Q: What is the target?

A: It is a Knr4/Smi1-like domain-containing protein from Ralstonia, possibly just one domain of it. The binder is an antibody Fv with a heavy and a light chain.

Q: Here is the target sequence: MAPGYVVLWPVDKIADYNSDFEIETYAPGFVAFGGNGGGELLVFDLTGAVFMLPMIGMEPQYARRIAESFQDLAKRFQV

And here is the starting binder: VH: QVQLQESGPGLVKPSETLSLTCTVSGSSLKKKFWHWVRQPPGKGLEGLGVIILHGITFYNSALMSRVTISKDNSKSQVSLKMSSLTAADTAVYYCARNAIRIGIDVWGQGTTVTVSS VL: DIQMTQSPSSLSASLGDRVTISCSASQGIYNNVNWYQQKPDGTVKLLIYYASRLQSGVPSRFSGSGSGTDYTLTISSLQPEDIATYYCQQYRSFPVTFGGGTKLEIK

Where is the site?

A: It spans a helical stretch of the target around D20 and F21, a glycine-rich loop at G37 to G39, and a loop carrying M55 and I56, with E40, E59 and Y62 nearby. Numbering runs sequentially along each chain and follows no antibody scheme. All structures and outcomes here are computed predictions, untested by experiment.

Q: How does light N32H compare with the starting design?

A: It probably matches it. In CDR-L1, N32 only grazes the target's G39 and E40, while histidine rests against P54. Exchanging these modest contacts brings no clear benefit, so the starting design remains the current lead.

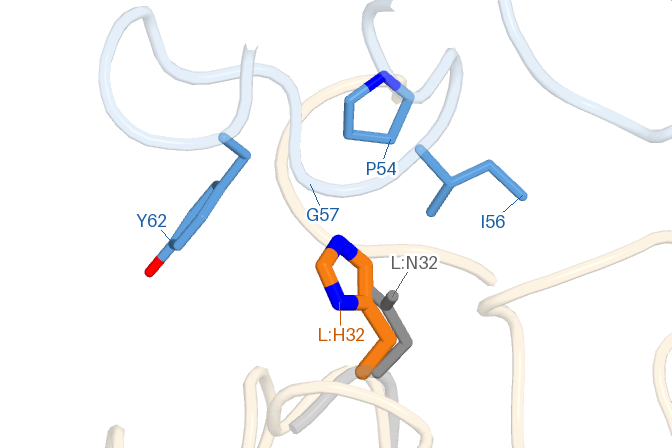
Light N32H near target P54, I56, G57 and Y62, with the old binder overlaid on the new pose, the old side chain gray, the new one orange and target residues blue. In every panel, a dashed line is a polar contact in that particular model; the text goes by what most predictions agree on, which may be fewer bonds.

Q: Does the light R92K mutant bind more tightly or more loosely?

A: Neither; it is predicted to bind about as well. At this CDR-L3 position, lysine preserves the salt bridge to the target's E40 and the like-charge approach to R64, though a backbone hydrogen bond to N36 disappears. Either positive side chain seems to serve, and arginine stays.

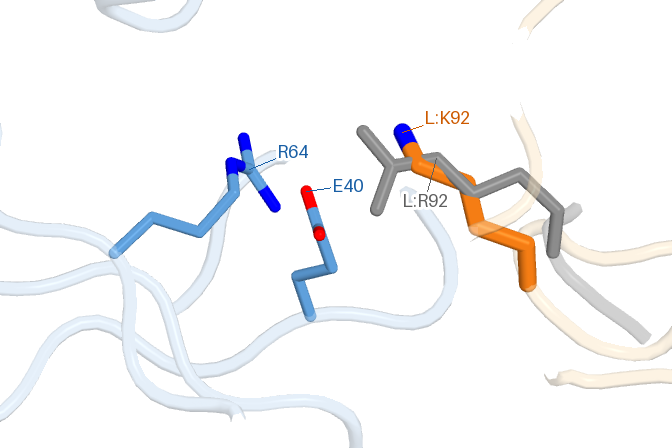
Light R92K beside target E40 and R64, with the old binder overlaid on the new pose.

Q: Is heavy R101D a help, a hindrance or neither?

A: A predicted hindrance, so it is dropped. Both residues lie against the target's Y26 from CDR-H3, and the mutant even gains packing elsewhere, so the contacts do not explain the loss. Plausibly, a negative charge is unwelcome on a site already rich in acids.

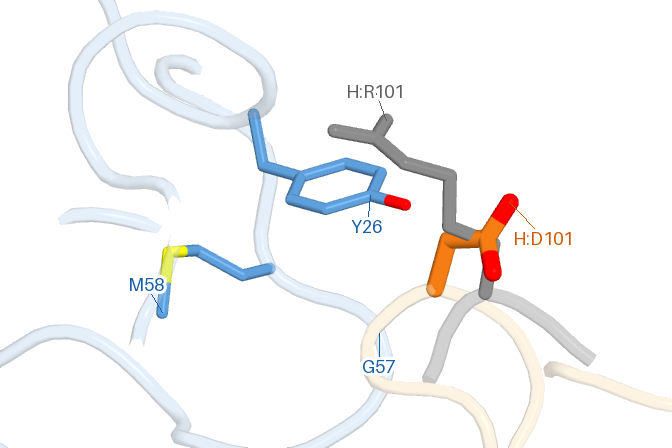
Heavy R101D with target Y26, G57 and M58, the old binder overlaid on the new pose.

Q: Does heavy L53P reduce affinity?

A: No, it raises the predicted affinity and becomes the current lead. Proline sits against the target's D20 and F21 as leucine does, but the pose shifts. Heavy K31 now reaches E22, heavy F33 reaches I56 and heavy I52 reaches F21, while light R53 stops packing against Y62. Proline restricts the backbone, so it may hold CDR-H2 in a shape that seats its neighbours better.

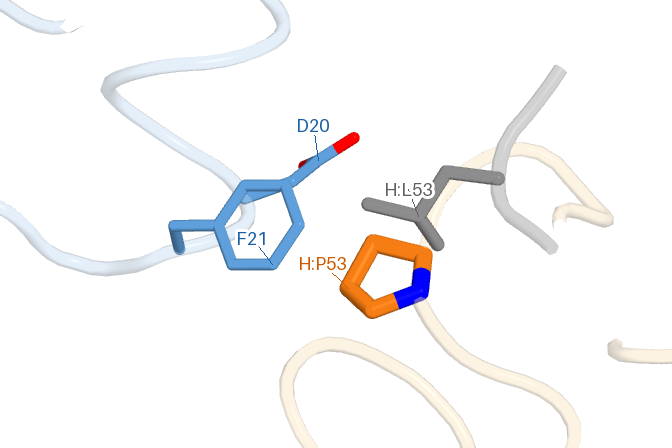
Heavy L53P beside target D20 and F21.

Q: How does light Y30R compare with the current lead?

A: It probably performs about the same. In the current lead, this CDR-L1 tyrosine has no stable contact with the target. Arginine brings a positive charge near the target's R64, a potential repulsion with no evident cost, and is not adopted.

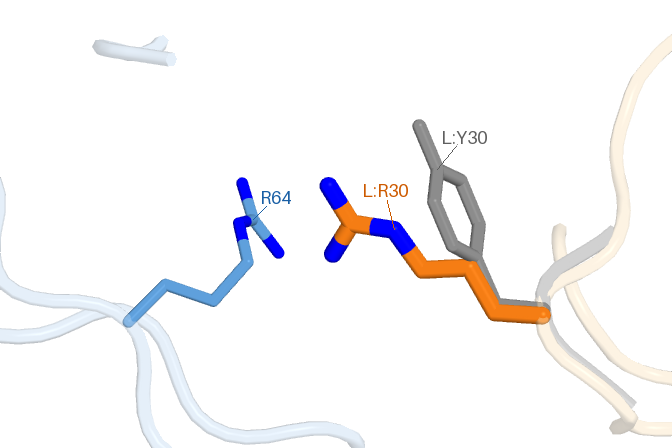
Light Y30R near target R64.

Q: Is binding tighter or looser with heavy F58S?

A: Neither, according to the prediction. The CDR-H2 phenylalanine lies against the target's G37, and serine is apparently too short to hold that contact. The ring seems to contribute little, but removing it gains nothing, so it stays.

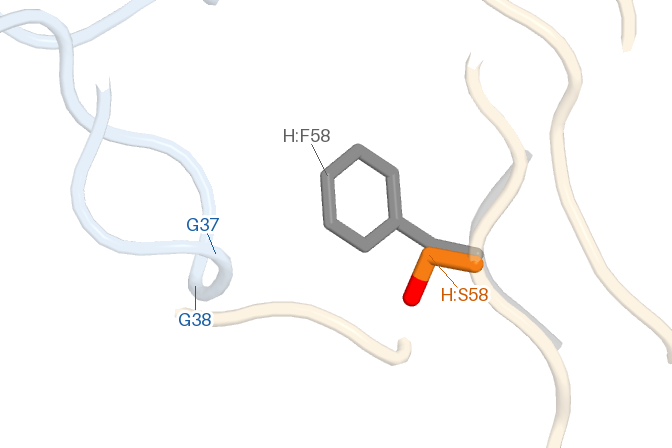
Heavy F58S near target G37 and G38.

Q: What is the verdict on heavy I52Y?

A: It is expected to hinder binding and is set aside. Tyrosine keeps this CDR-H2 position against the target's F21 and M55 and adds a hydrogen bond to the G38 backbone. Backbone hydrogen bonds also form elsewhere, but heavy F33 and N98 lose I56, and heavy P53 loses F21. The larger ring may push its neighbours off the hydrophobic patch, at a cost the new bonds do not repay.

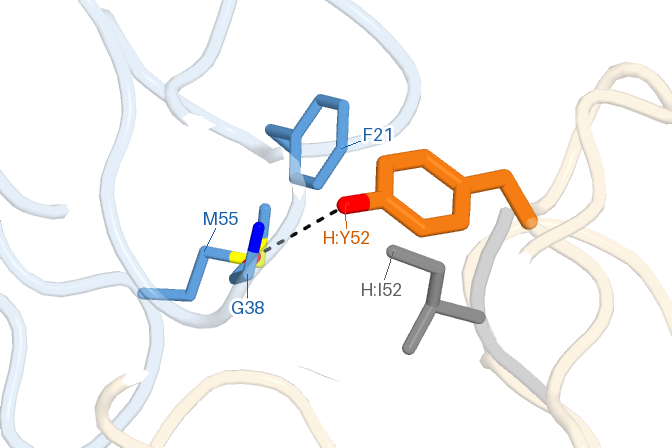
Heavy I52Y among target F21, G38 and M55.

Q: Does heavy I52V + light Y30S lower affinity?

A: No, predicted affinity rises, and both mutations enter the current lead. Valine merely brushes the target's F21, where isoleucine packs against F21 and M55, and heavy F33 also loses F21. Light position 30 has no lasting contact before or after. These thinner contacts do not account for the gain, and neither mutation can be credited alone.

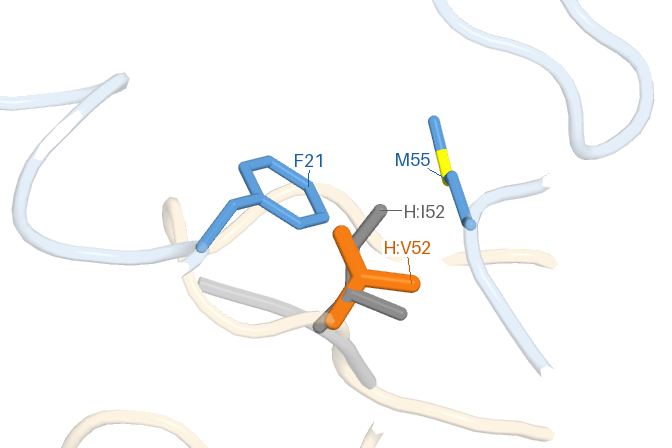
Heavy I52V beside target F21 and M55.

Q: How does heavy F58S fare on this new background?

A: It probably matches the current lead, and is not kept. Serine again gives up the target's G37. Heavy F33 and V52 gain packing on F21, and V52 on M55, while heavy H54 loses W9 and F21 and heavy R101 loses a hydrogen bond to the M58 backbone. These changes may roughly cancel.

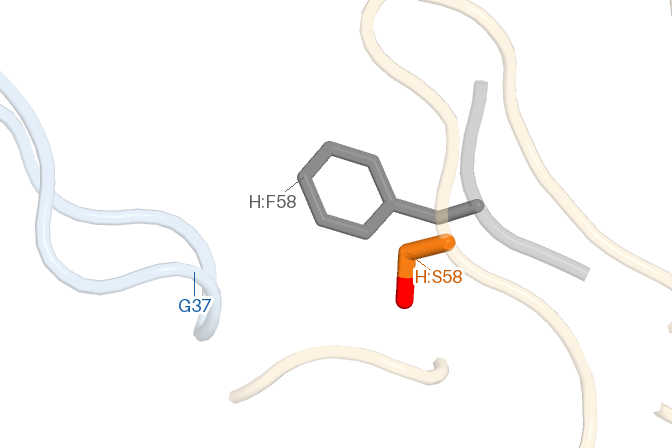
Heavy F58S near target G37.

Q: Does light Y50N + light R53V tighten or loosen binding?

A: It loosens it in the prediction, so both are discarded. In CDR-L2, Y50 packs against the target's Y62, while R53 forms a salt bridge with E59 and a hydrogen bond to Y62. Asparagine scarcely reaches either residue, and valine makes no consistent contact. Losing this aromatic and charged grip is the likely cause, though each mutation's share is unknown.

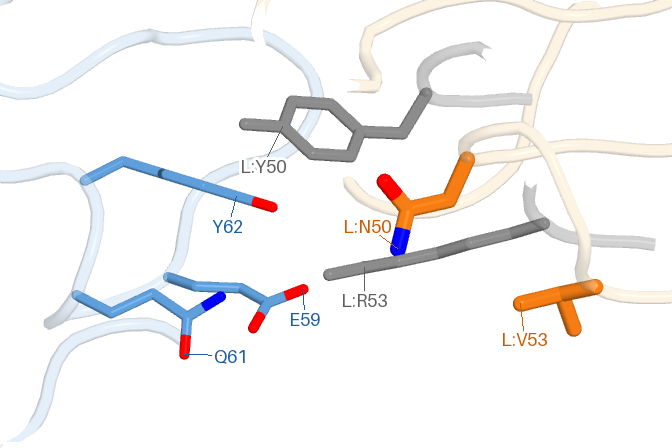
Light Y50N + light R53V near target E59, Q61 and Y62.

Q: Does heavy G103L + light R92K help or hinder?

A: It is predicted to hinder greatly, and is rejected. In CDR-H3, leucine only skims the target's I56, as glycine does. Lysine this time loses the E40 salt bridge, and light F94 loses its backbone hydrogen bond with G38, although heavy R101 gains a salt bridge to E59. Since R92K alone is neutral on the starting design, suspicion falls on leucine, but this pair cannot settle it.

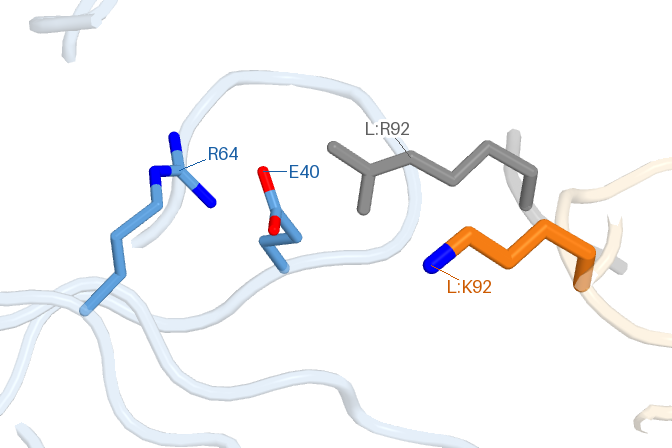
Light R92K near target E40 and R64.

Q: Does light S93G cost any affinity?

A: No, predicted affinity stays about where it is. Serine and glycine both make only glancing contact with the target's G38, so the hydroxyl at this CDR-L3 position appears dispensable. The current lead is unchanged.

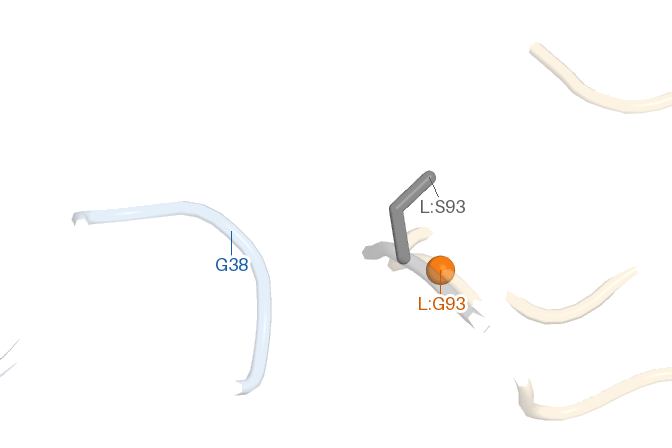
Light S93G beside target G38.

Q: How does heavy N98R measure up?

A: It probably falls far below the current lead, so asparagine stays. Both side chains pack against the target's I56 from CDR-H3, and the contacts alone offer no explanation. A long, charged arginine may be hard to accommodate beside that hydrophobic residue.

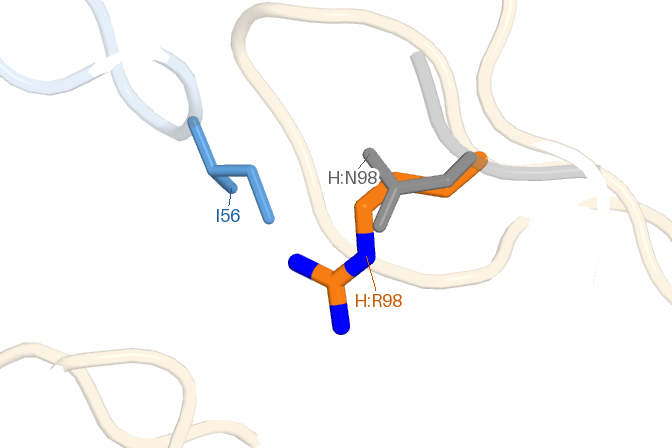
Heavy N98R beside target I56.

Q: Is binding tighter or looser with heavy G103L alone?

A: Far looser, by prediction, and glycine is retained. Leucine now packs against the target's I56, which glycine hardly reaches, yet this mutation suffices for a large loss without R92K. CDR-H3 may need the space glycine leaves, or a backbone shape that glycine permits.

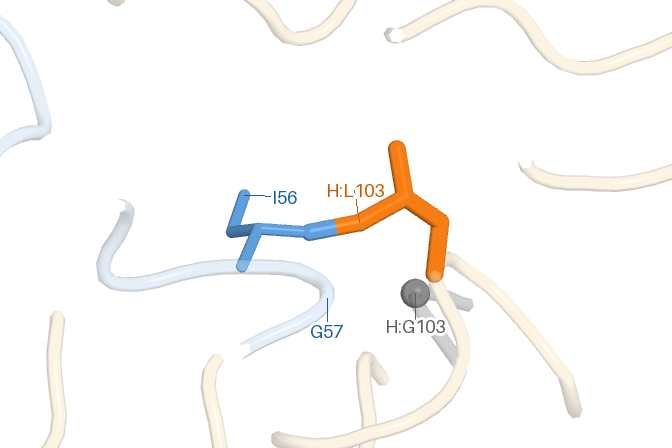
Heavy G103L near target I56 and G57.

Q: What is the verdict on heavy P53L + light R92H?

A: A large predicted hindrance, so neither is kept. Leucine holds the target's F21 but lets go of D20, and histidine trades the E40 salt bridge for backbone hydrogen bonds with N36 and G39. The pose shifts: CDR-H3 gains backbone bonds with I56 and G57, but heavy F33 loses I56 and heavy H54 loses W9 and F21. Undoing the helpful proline and removing the positive charge could both contribute.

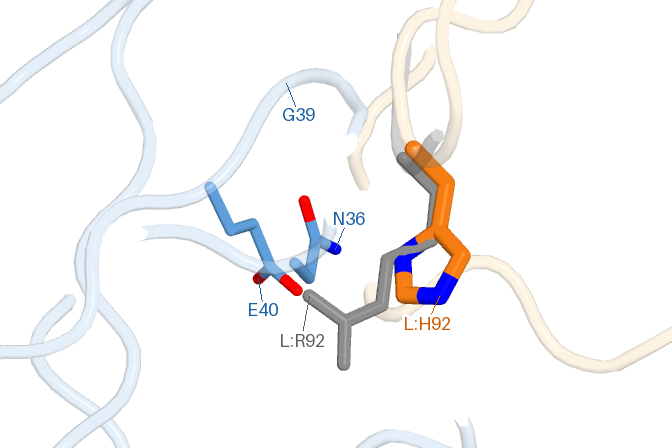
Light R92H near target N36, G39 and E40, with the old binder overlaid on the new pose.

Q: Does heavy F33Y reduce affinity?

A: No, it is expected to raise it, and this mutant becomes the current lead. In CDR-H1, tyrosine keeps the packing on the target's M55 and I56, adds F21, and hydrogen-bonds to the M55 backbone. Heavy V52 gains F21 and M55, heavy H54 exchanges W9 and F21 for D16, and heavy R101 loses its bond to M58. The hydroxyl plausibly anchors a ring that already suits the hydrophobic patch.

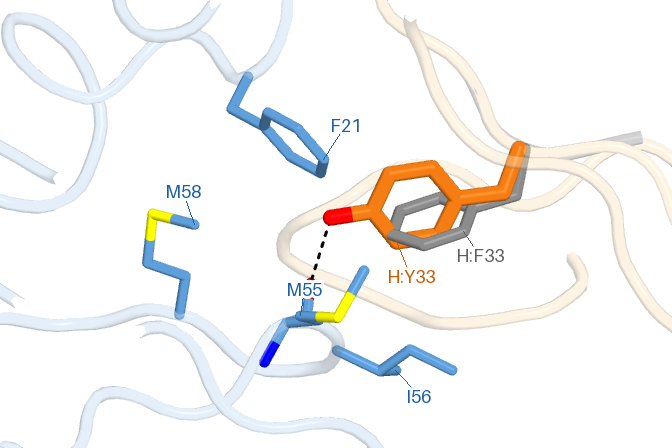
Heavy F33Y among target F21, M55, I56 and M58.

Q: How does light S93D compare with the current lead?

A: It probably comes out level, and serine stays. Aspartate, like serine, only brushes the target's G38. With glycine also tolerated, this side chain seems to matter little.

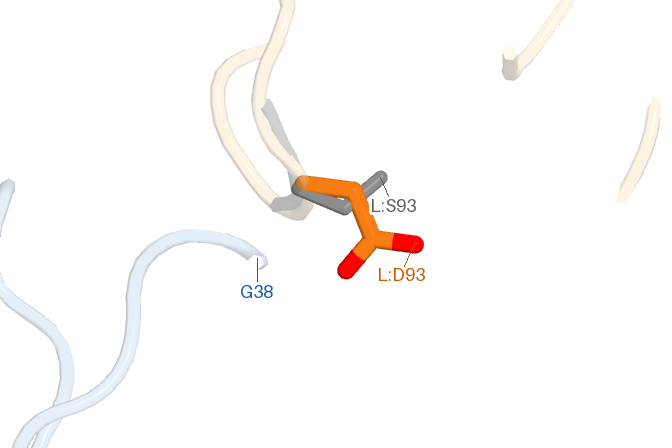
Light S93D beside target G38.

Q: Does heavy K31W + heavy P53N bind more tightly or more loosely?

A: Much more loosely in the prediction, so both are dropped. In CDR-H1, tryptophan lies against the target's D20 and E22 as lysine does, but offers those acids no positive charge. Asparagine stays on D20 and hydrogen-bonds to its backbone, yet loses F21, while heavy I100 loses E22. The missing charge, the missing proline or both may be responsible.

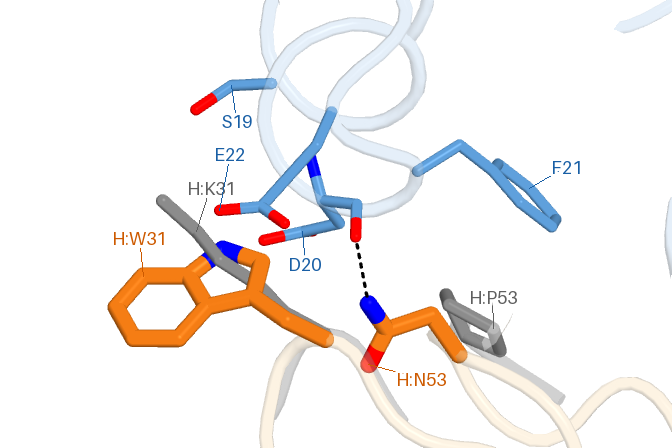
Heavy K31W + heavy P53N near target S19, D20, F21 and E22.

Q: Which design is best overall?

A: The one carrying heavy F33Y + I52V + L53P and light Y30S. It is predicted to bind far better than the start, with a confidently modelled interface.

Its sequence is: VH: QVQLQESGPGLVKPSETLSLTCTVSGSSLKKKYWHWVRQPPGKGLEGLGVIVPHGITFYNSALMSRVTISKDNSKSQVSLKMSSLTAADTAVYYCARNAIRIGIDVWGQGTTVTVSS VL: DIQMTQSPSSLSASLGDRVTISCSASQGISNNVNWYQQKPDGTVKLLIYYASRLQSGVPSRFSGSGSGTDYTLTISSLQPEDIATYYCQQYRSFPVTFGGGTKLEIK

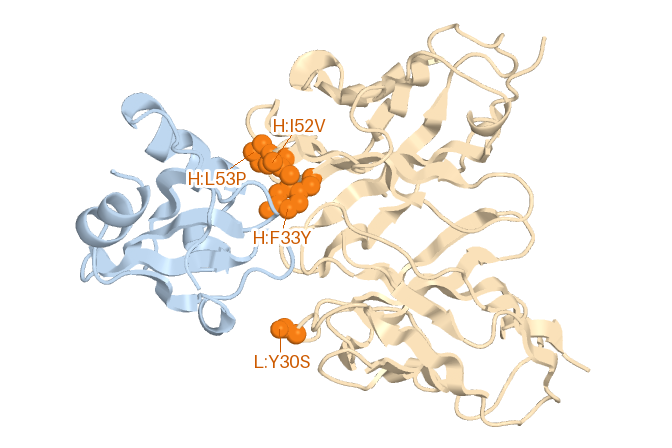
The whole final complex, with the target pale blue, the binder pale orange and side chains that differ from the start as orange spheres.

Q: What does this target want from a binder?

A: The predictions favor a close fit over the target's hydrophobic F21, M55 and I56. That means tyrosine at heavy 33, reaching the M55 backbone, a compact aliphatic residue at heavy 52 and proline at heavy 53. Heavy I100 and light Y91 and F94 also cover this patch, and heavy H54 hydrogen-bonds to D20, though no mutation tests them.

Around the patch, the predictions favor keeping positive side chains near the target's acids: heavy R101 and light R53 at E59, light R92 at E40, and heavy K31 by D20 and E22, with aromatic light Y50 against Y62. The evidence for heavy K31 and light Y50 and R53 comes only from paired mutations. Light 32 and 93 and heavy 58 tolerate the changes tried.

The predictions disfavor an acid at heavy 101 and extra bulk at heavy 52, 98 and 103, where valine, asparagine and glycine are best left in place. An added contact or hydrogen bond seems to be worth little if it disturbs the surrounding fit.